Designing a minibinder against head decoration protein

The starting design is a helical minibinder of 91 residues that lays its fifth helix across strands and loops of its target, head decoration protein.

Target sequence: MTTEALTYVDITSGSDEIATTSVTILSGEDLAAAVPIGQVTLSGKFVECDPDATNGSQTPKYITAQAIDATGGDVKAQVYKSGTFDTAQIAFHANFTAAEKLLAFVGTPISLQTQAAAL

Starting binder sequence: SPDWKAMAKDELKKKLSGPEAKKWIEEDLDSALDEVSGGDQAKFLANPQETVKKVVEKAPGSLSKDKVQDALLDAATIMTMALLKAKRAAS

Backbone model:
Amino acid sequence: MTTEALTYVDITSGSDEIATTSVTILSGEDLAAAVPIGQVTLSGKFVECDPDATNGSQTPKYITAQAIDATGGDVKAQVYKSGTFDTAQIAFHANFTAAEKLLAFVGTPISLQTQAAAL
Amino acid sequence: SPDWKAMAKDELKKKLSGPEAKKWIEEDLDSALDEVSGGDQAKFLANPQETVKKVVEKAPGSLSKDKVQDALLDAATIMTMALLKAKRAAS
């Protein structure tokens, strides 16, 4: 018997490049990595996306790329604006329902999917 | 519930400096906030674009309107997000 090396087909989209952008994280936020963030309509600043909000930040727009400590005031940070990410690795706000997680980032350059298992 | 006027003062102190700003924040801001909200955080937050604009209009002309507005919109956002956390914890 010979054991051949397995060749995997990566079914996650390889056409979606991970890109970042600079945003202002609102004073008082203390964010882990991989957290969905939404934009407050009136100020343009970002907070953790809580789907129960009504100020514009209820809609996830970006994902944090690193921990961001804005507890001492506004912080400019690089965040993910595009890419394909494993849904299980995303630290959703506790107010997200399963249905809301399925709809997160729809219509954005960010895609969430379950990573394909190796054959 | 946190003292929402203290939150507004804190955000203004982060954005504004100098003796005229300090005097306005310490001496007049409470009255300005009461006038636009009836002293009620929920009324202040119900339409923050309008209530913040009205407070900005009461600020001394020597203070930057953009900085006053930015600080008060930030304060309104902080209050809103804190209330959402408190509502969830109570559920």

Along that helix, the binder's Leu73, Thr77, Met81 and Leu84 rest on a largely nonpolar surface, while its Asp70 and Asp74 pair with the target's Lys45 and its Arg88 reaches the target's Asn95. From the binder's first helix, Lys14 hydrogen-bonds to the target's Ser27, and Lys15 pairs with the target's own Asp74. The binder's Pro48 and Gln49, in the fourth helix, lean on the target's Leu42.

All structures here, and all verdicts on whether binding strengthens, weakens or holds, come from computation rather than measurement. Each design makes one substitution in the reference, the best design so far, and is compared with it. The starting design is the first reference.

What happens when the binder's Leu73, which lies against the target's Leu42, changes to Trp? Predicted affinity falls sharply, and the binder can no longer be placed reliably on the target. The indole ring is probably too bulky for the space beside Leu42.

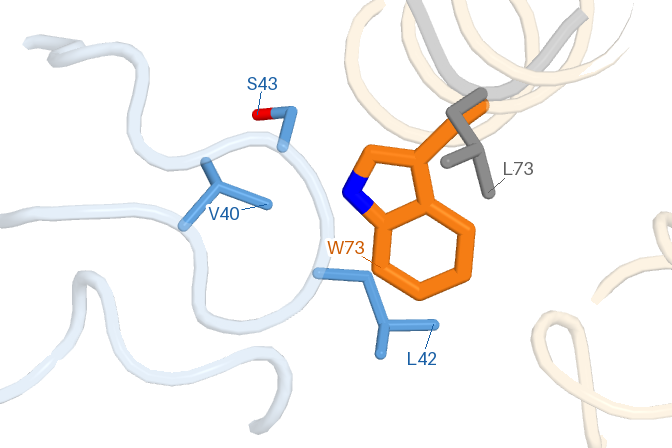
Leu73 to Trp near the target's Val40, Leu42 and Ser43, with the old side chain in gray, the new one in orange and target residues in blue. In every panel, a dashed line is a polar contact in that particular model; the text follows the consensus of the predictions, so the two can differ.

The binder's Pro48 touches the same target leucine. How does Pro48 to Lys fare? The calculation strongly disfavors it and yields no trustworthy arrangement of the complex. A flexible, charged chain is a poor partner for leucine, and losing proline's rigidity may also disturb the fourth helix.

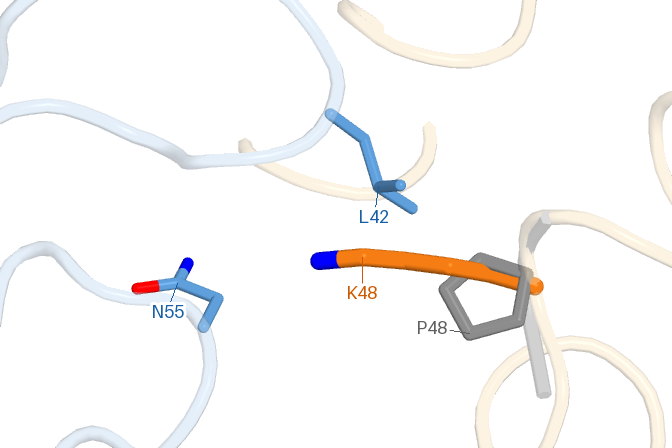
Pro48 to Lys, laid onto the reference pose, with the target's Leu42 and Asn55.

The binder's Asp74 contacts the target's Leu26 and forms a salt bridge with its Lys45, but also lies near the like charge of the target's Asp74. What follows from binder Asp74 to Arg? The result is a large predicted loss, with the binding geometry uncertain. Arginine could in principle pair with the target's aspartate, but it gives up the bridge and brings a long, positive side chain toward Lys45.

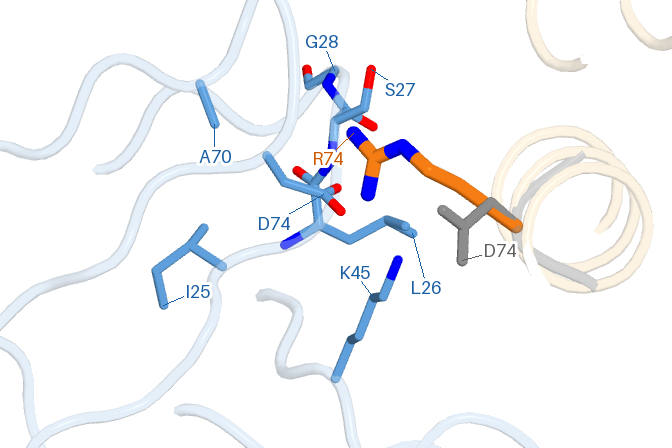
Binder Asp74 to Arg, laid onto the reference pose, with target residues including Leu26, Lys45 and Asp74.

At the far end of the fifth helix, the binder's Arg88 rests on the target's Ala94 and Asn95 and hydrogen-bonds to the latter. What is the effect of Arg88 to Met? The predicted effect is strongly negative, and no dependable pose emerges. Methionine offers a long chain but no charge or hydrogen-bond donor, which suggests that arginine's polar tip matters.

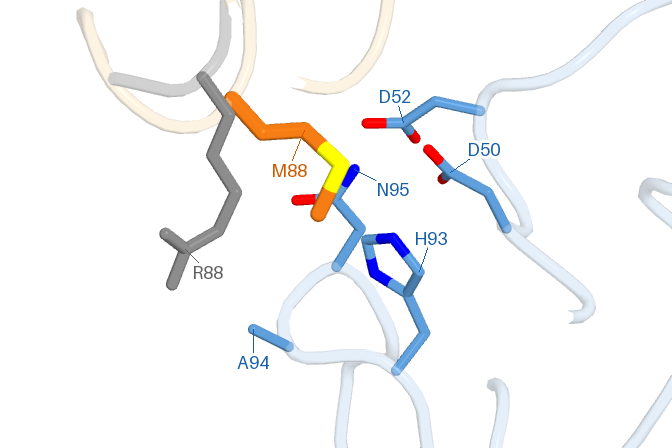
Arg88 to Met, laid onto the reference pose, with target residues including Asp52, Ala94 and Asn95.

How does binder Asp74 to Leu compare, placing a hydrocarbon where the carboxylate meets the target's Leu26 and Lys45? It is expected to reduce affinity greatly, and the binder's position becomes unclear. Leucine might suit Leu26, but that apparently cannot repay the loss of the salt bridge.

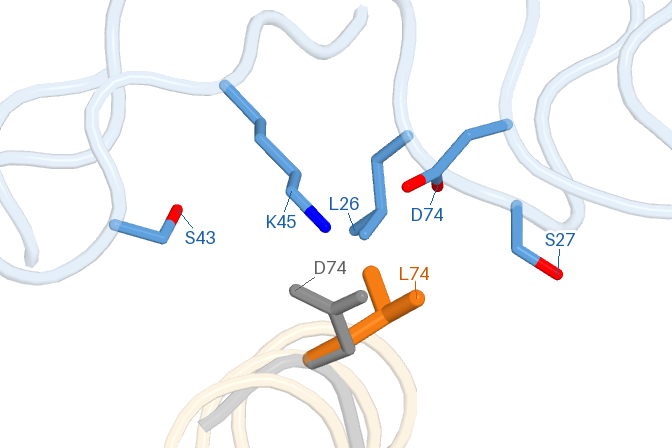
Binder Asp74 to Leu, laid onto the reference pose, with target residues including Leu26, Lys45 and Asp74.

What does binder Arg88 to Gly do, removing the side chain that meets the target's Ala94 and Asn95? Predicted affinity falls, though less than with methionine, and the pose is again unreliable. Glycine cannot supply arginine's hydrogen bond, but the contacts do not explain why it costs less than methionine.

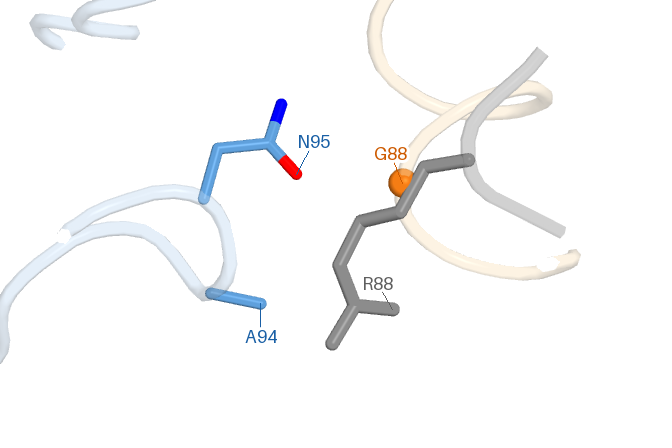
Arg88 to Gly beside the target's Ala94 and Asn95.

In the first helix, the binder's Lys14 hydrogen-bonds to the target's Ser27. Which way does Lys14 to Asp move the prediction? It brings a predicted loss and leaves the docking in doubt. Aspartate is much shorter and cannot donate a hydrogen bond as lysine does, so the link to Ser27 is probably broken.

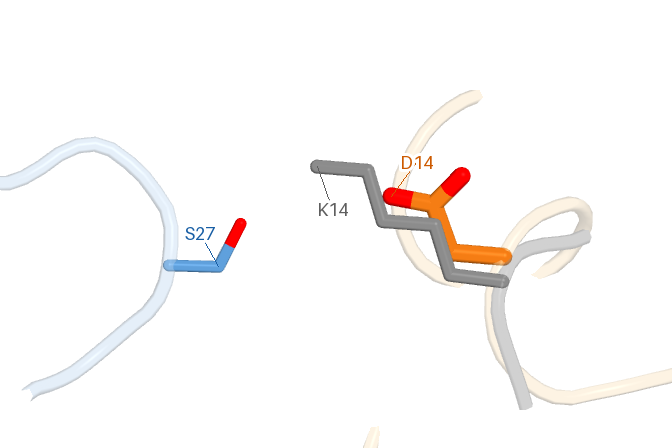
Lys14 to Asp with the target's Ser27.

The binder's Leu84 sits on the target's loop at Asp52 and Ala53. What comes of Leu84 to Tyr? This design is heavily disfavored by the calculation, which cannot settle on a bound structure. A long, rigid ring may crowd a loop that accommodates the more compact leucine.

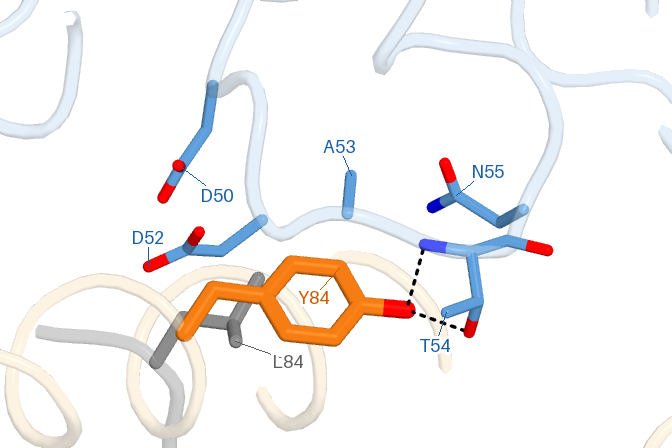
Leu84 to Tyr with target residues including Asp50, Asp52 and Ala53.

Binder Asp74 to Asn keeps the shape that fits against the target's Leu26 and Lys45 while removing the charge. How does it fare? Predicted affinity drops steeply, with no convincing placement of the binder. Since the size hardly changes, the negative charge appears important, despite the target's aspartate nearby.

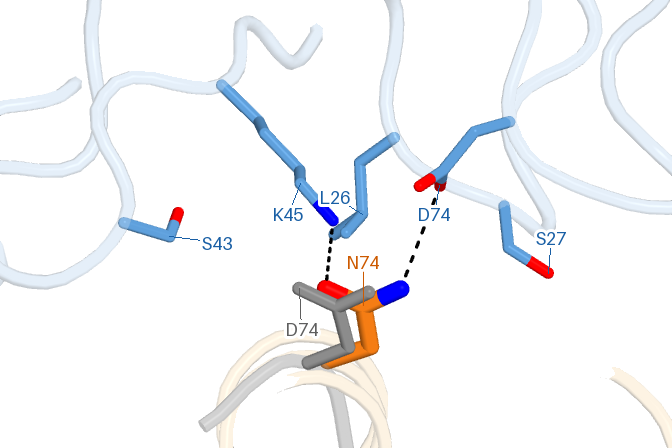
Binder Asp74 to Asn with target residues including Leu26, Lys45 and Asp74.

And binder Asp74 to Glu, which keeps the charge facing the target's Lys45 but adds a carbon? This too is a large predicted loss without a reliable pose. Charge alone is evidently insufficient: the position seems to need a carboxylate held at aspartate's short reach.

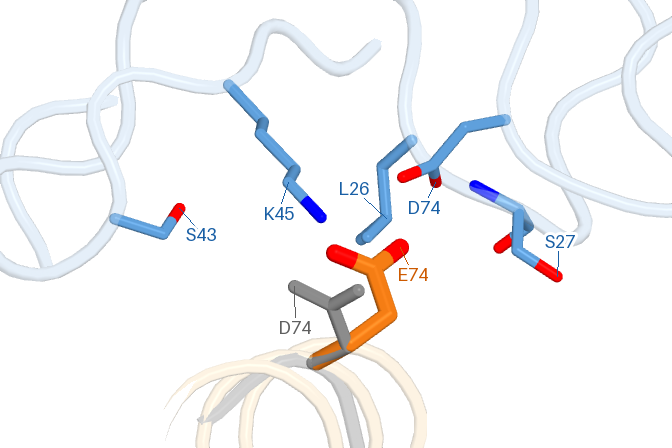
Binder Asp74 to Glu, laid onto the reference pose, with target residues including Leu26, Lys45 and Asp74.

The binder's Thr77 nestles against the target's Leu26 and Val40. What is expected of Thr77 to Leu? The calculation disfavors it by a wide margin, and the complex becomes poorly defined. Although both neighbors are hydrophobic, the gap may admit only a small side chain, so that leucine pushes the helix away.

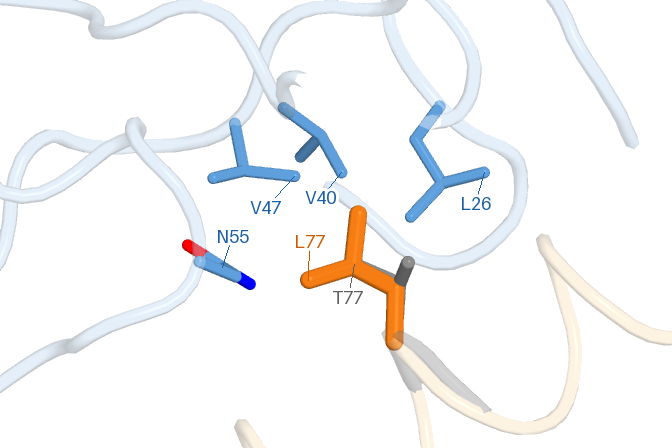
Thr77 to Leu, laid onto the reference pose, with the target's Leu26, Val40, Val47 and Asn55.

What about binder Arg88 to Tyr, which offers the target's Ala94 and Asn95 a ring and a hydroxyl in place of arginine's chain and charged tip? The predicted effect is negative, and the binding mode is unresolved. Tyrosine can hydrogen-bond, but like methionine and glycine it lacks a positive charge, which may be valuable with the target's Asp52 in the vicinity.

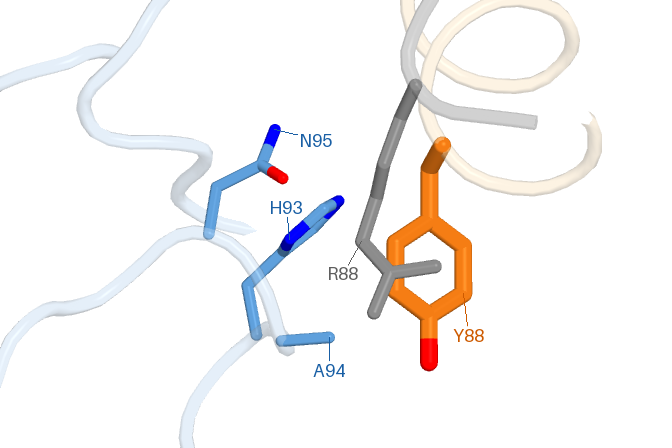
Arg88 to Tyr with the target's His93, Ala94 and Asn95.

The binder's Asp70 forms a salt bridge with the target's Lys45 while sitting close to the target's Asp74. How does Asp70 to Phe turn out? It is expected to reduce affinity, and the model gives no firm pose. A large hydrophobic ring probably suits these charged surroundings poorly, even though it removes a possible repulsion.

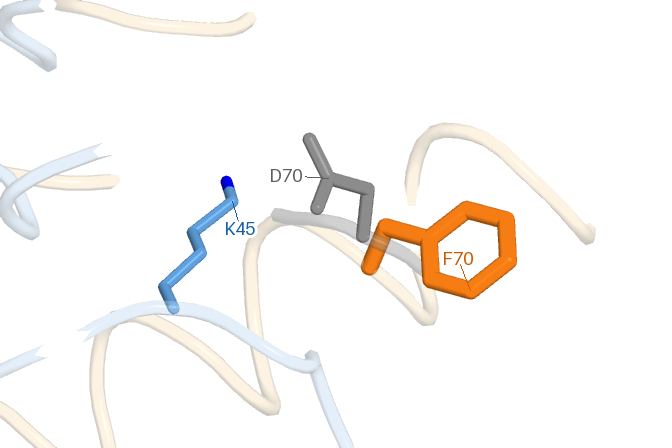
Asp70 to Phe with the target's Lys45.

The binder's Met81 lies on the target's Val47. What results from Met81 to Asn? A large predicted loss follows, with the binder's orientation uncertain. The short, polar amide likely cannot cover the nonpolar surface that methionine reaches.

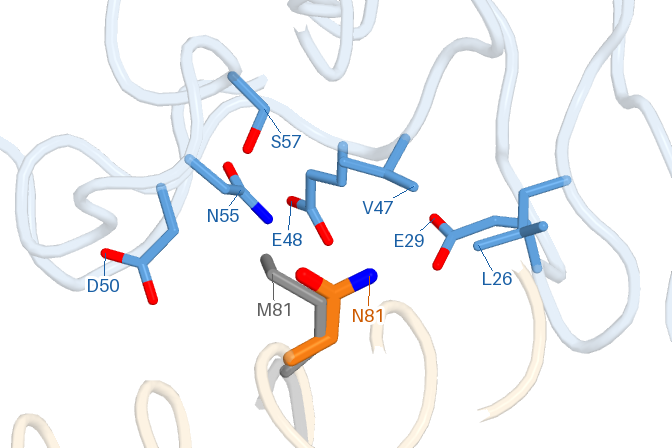
Met81 to Asn, laid onto the reference pose, with target residues including Leu26, Val47 and Asp50.

The binder's Ser64 lies in a loop and has no lasting contact with the target. What does Ser64 to Asp do? Predicted affinity rises, and this design becomes the reference. The aspartate makes no steady contact either, while the binder's Asp70 loses both its bridge to the target's Lys45 and its closeness to the target's Asp74. These contacts do not clearly explain the gain, which could arise indirectly through the loop's shape or the binder's overall charge.

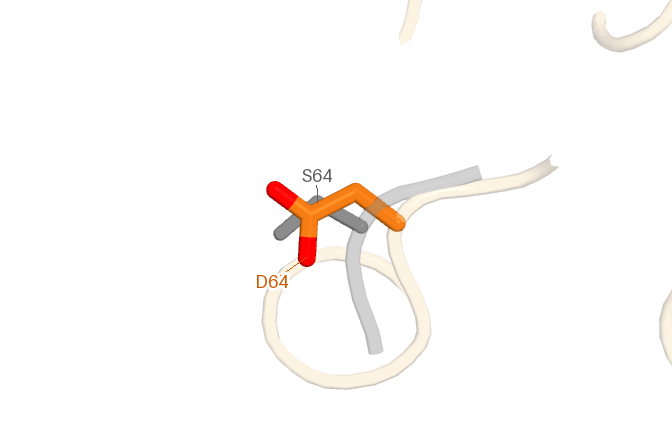
Ser64 to Asp, with no target residue close enough to be drawn.

With Asp64 carried forward, what is the effect of binder Ala42 to Gln, at a position in the third helix that also lacks a regular target partner? Predicted affinity is essentially unchanged, so the reference keeps its alanine. The glutamine likewise finds no partner, which is presumably why it matters so little.

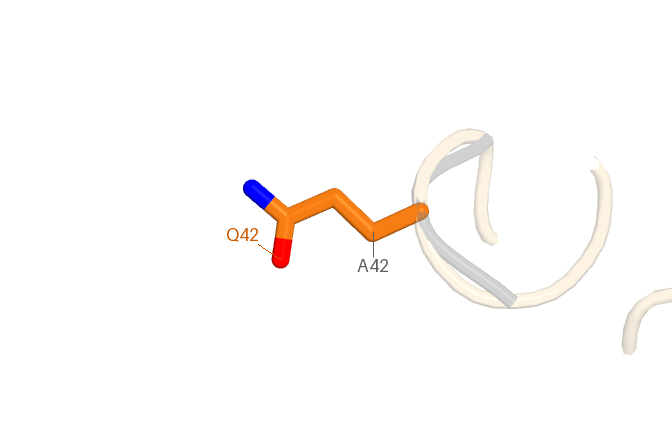
Binder Ala42 to Gln, with no target residue near enough to appear.

How does binder Asp74 to Leu behave now that Asp64 is present, with the original aspartate still against the target's Leu26 and Lys45? Once more the predicted effect is strongly negative and the pose indeterminate. In this reference, binder Asp70 no longer bridges to Lys45, so the substitution removes that lysine's remaining salt bridge to the binder, a likely reason for the loss.

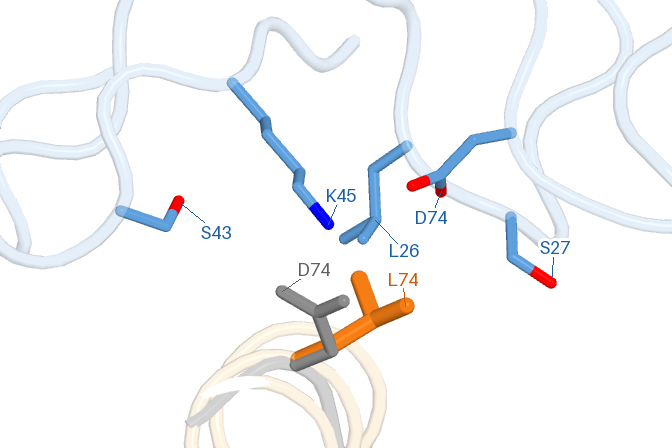
Binder Asp74 to Leu in the Asp64 design, laid onto the reference pose, with target residues including Leu26, Lys45 and Asp74.

The binder's Leu73 still rests on the target's Leu42. What happens with Leu73 to Gln? It brings a large predicted gain and becomes the reference. Glutamine keeps the contact with Leu42 and adds one with the target's Ser43. Elsewhere, binder Asp70 regains its bridge to the target's Lys45, along with its proximity to the target's Asp74, while binder Met81 leaves the target's Val47 and binder Arg88 leaves its Ala94. Unlike the bulky tryptophan, a slender chain with a polar end plausibly fits a spot where leucine borders serine, and it may let the helix settle differently.

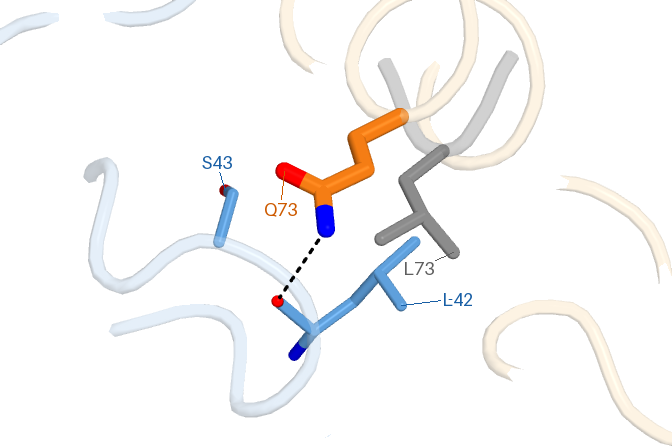
Leu73 to Gln with the target's Leu42 and Ser43.

The best design overall carries Ser64 to Asp and Leu73 to Gln. It is strongly favored over the starting design by the calculation, and its interface is modelled with confidence.

Final binder sequence: SPDWKAMAKDELKKKLSGPEAKKWIEEDLDSALDEVSGGDQAKFLANPQETVKKVVEKAPGSLDKDKVQDALQDAATIMTMALLKAKRAAS

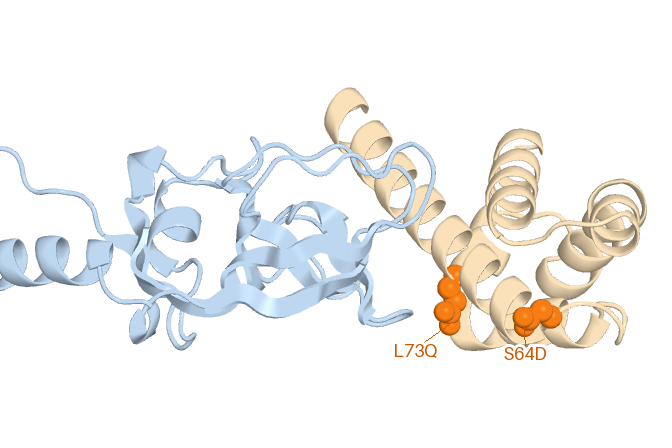
The whole final complex, with the target in pale blue, the binder in pale orange and the side chains that differ from the start as orange spheres.

For this target, the predictions favor a helix that combines precisely placed charges with closely fitted packing. The best-supported requirement is aspartate at binder position 74, against the target's Leu26 and Lys45, since reversing, removing or extending its charge is costly in every case. Binder Asp70 shares Lys45 and is preferred to an aromatic ring, although its bridge can lapse in a design with higher predicted affinity. At the helix's far end, arginine is favored at position 88, where in the final model it pairs with the target's Asp52 and hydrogen-bonds to Asn95.

Between these charges, the calculation favors glutamine at binder position 73 beside the target's Leu42 and Ser43, a small threonine at 77 against Leu26 and Val40, and the nonpolar Met81 and Leu84, which end up on the target's Ala53, with Leu84 also touching Asp50 and Asp52. From the other helices, binder Pro48 rests on the target's Leu42, and binder Lys14 hydrogen-bonds to its Ser27 and touches its Gly72. The binder's Glu11 also bonds to Ser27 and its Lys15 pairs with the target's Asp74, though neither is tested by substitution. Away from the interface, aspartate is favored at binder position 64 for reasons that remain unclear.

The predictions argue against added bulk at binder positions 73, 77 and 84, a short polar residue at 81, lysine at 48, an acid at 14 and an uncharged residue at 88. Even beside this target's hydrophobic patches, they favor a side chain that fits over one that is simply larger or more hydrophobic.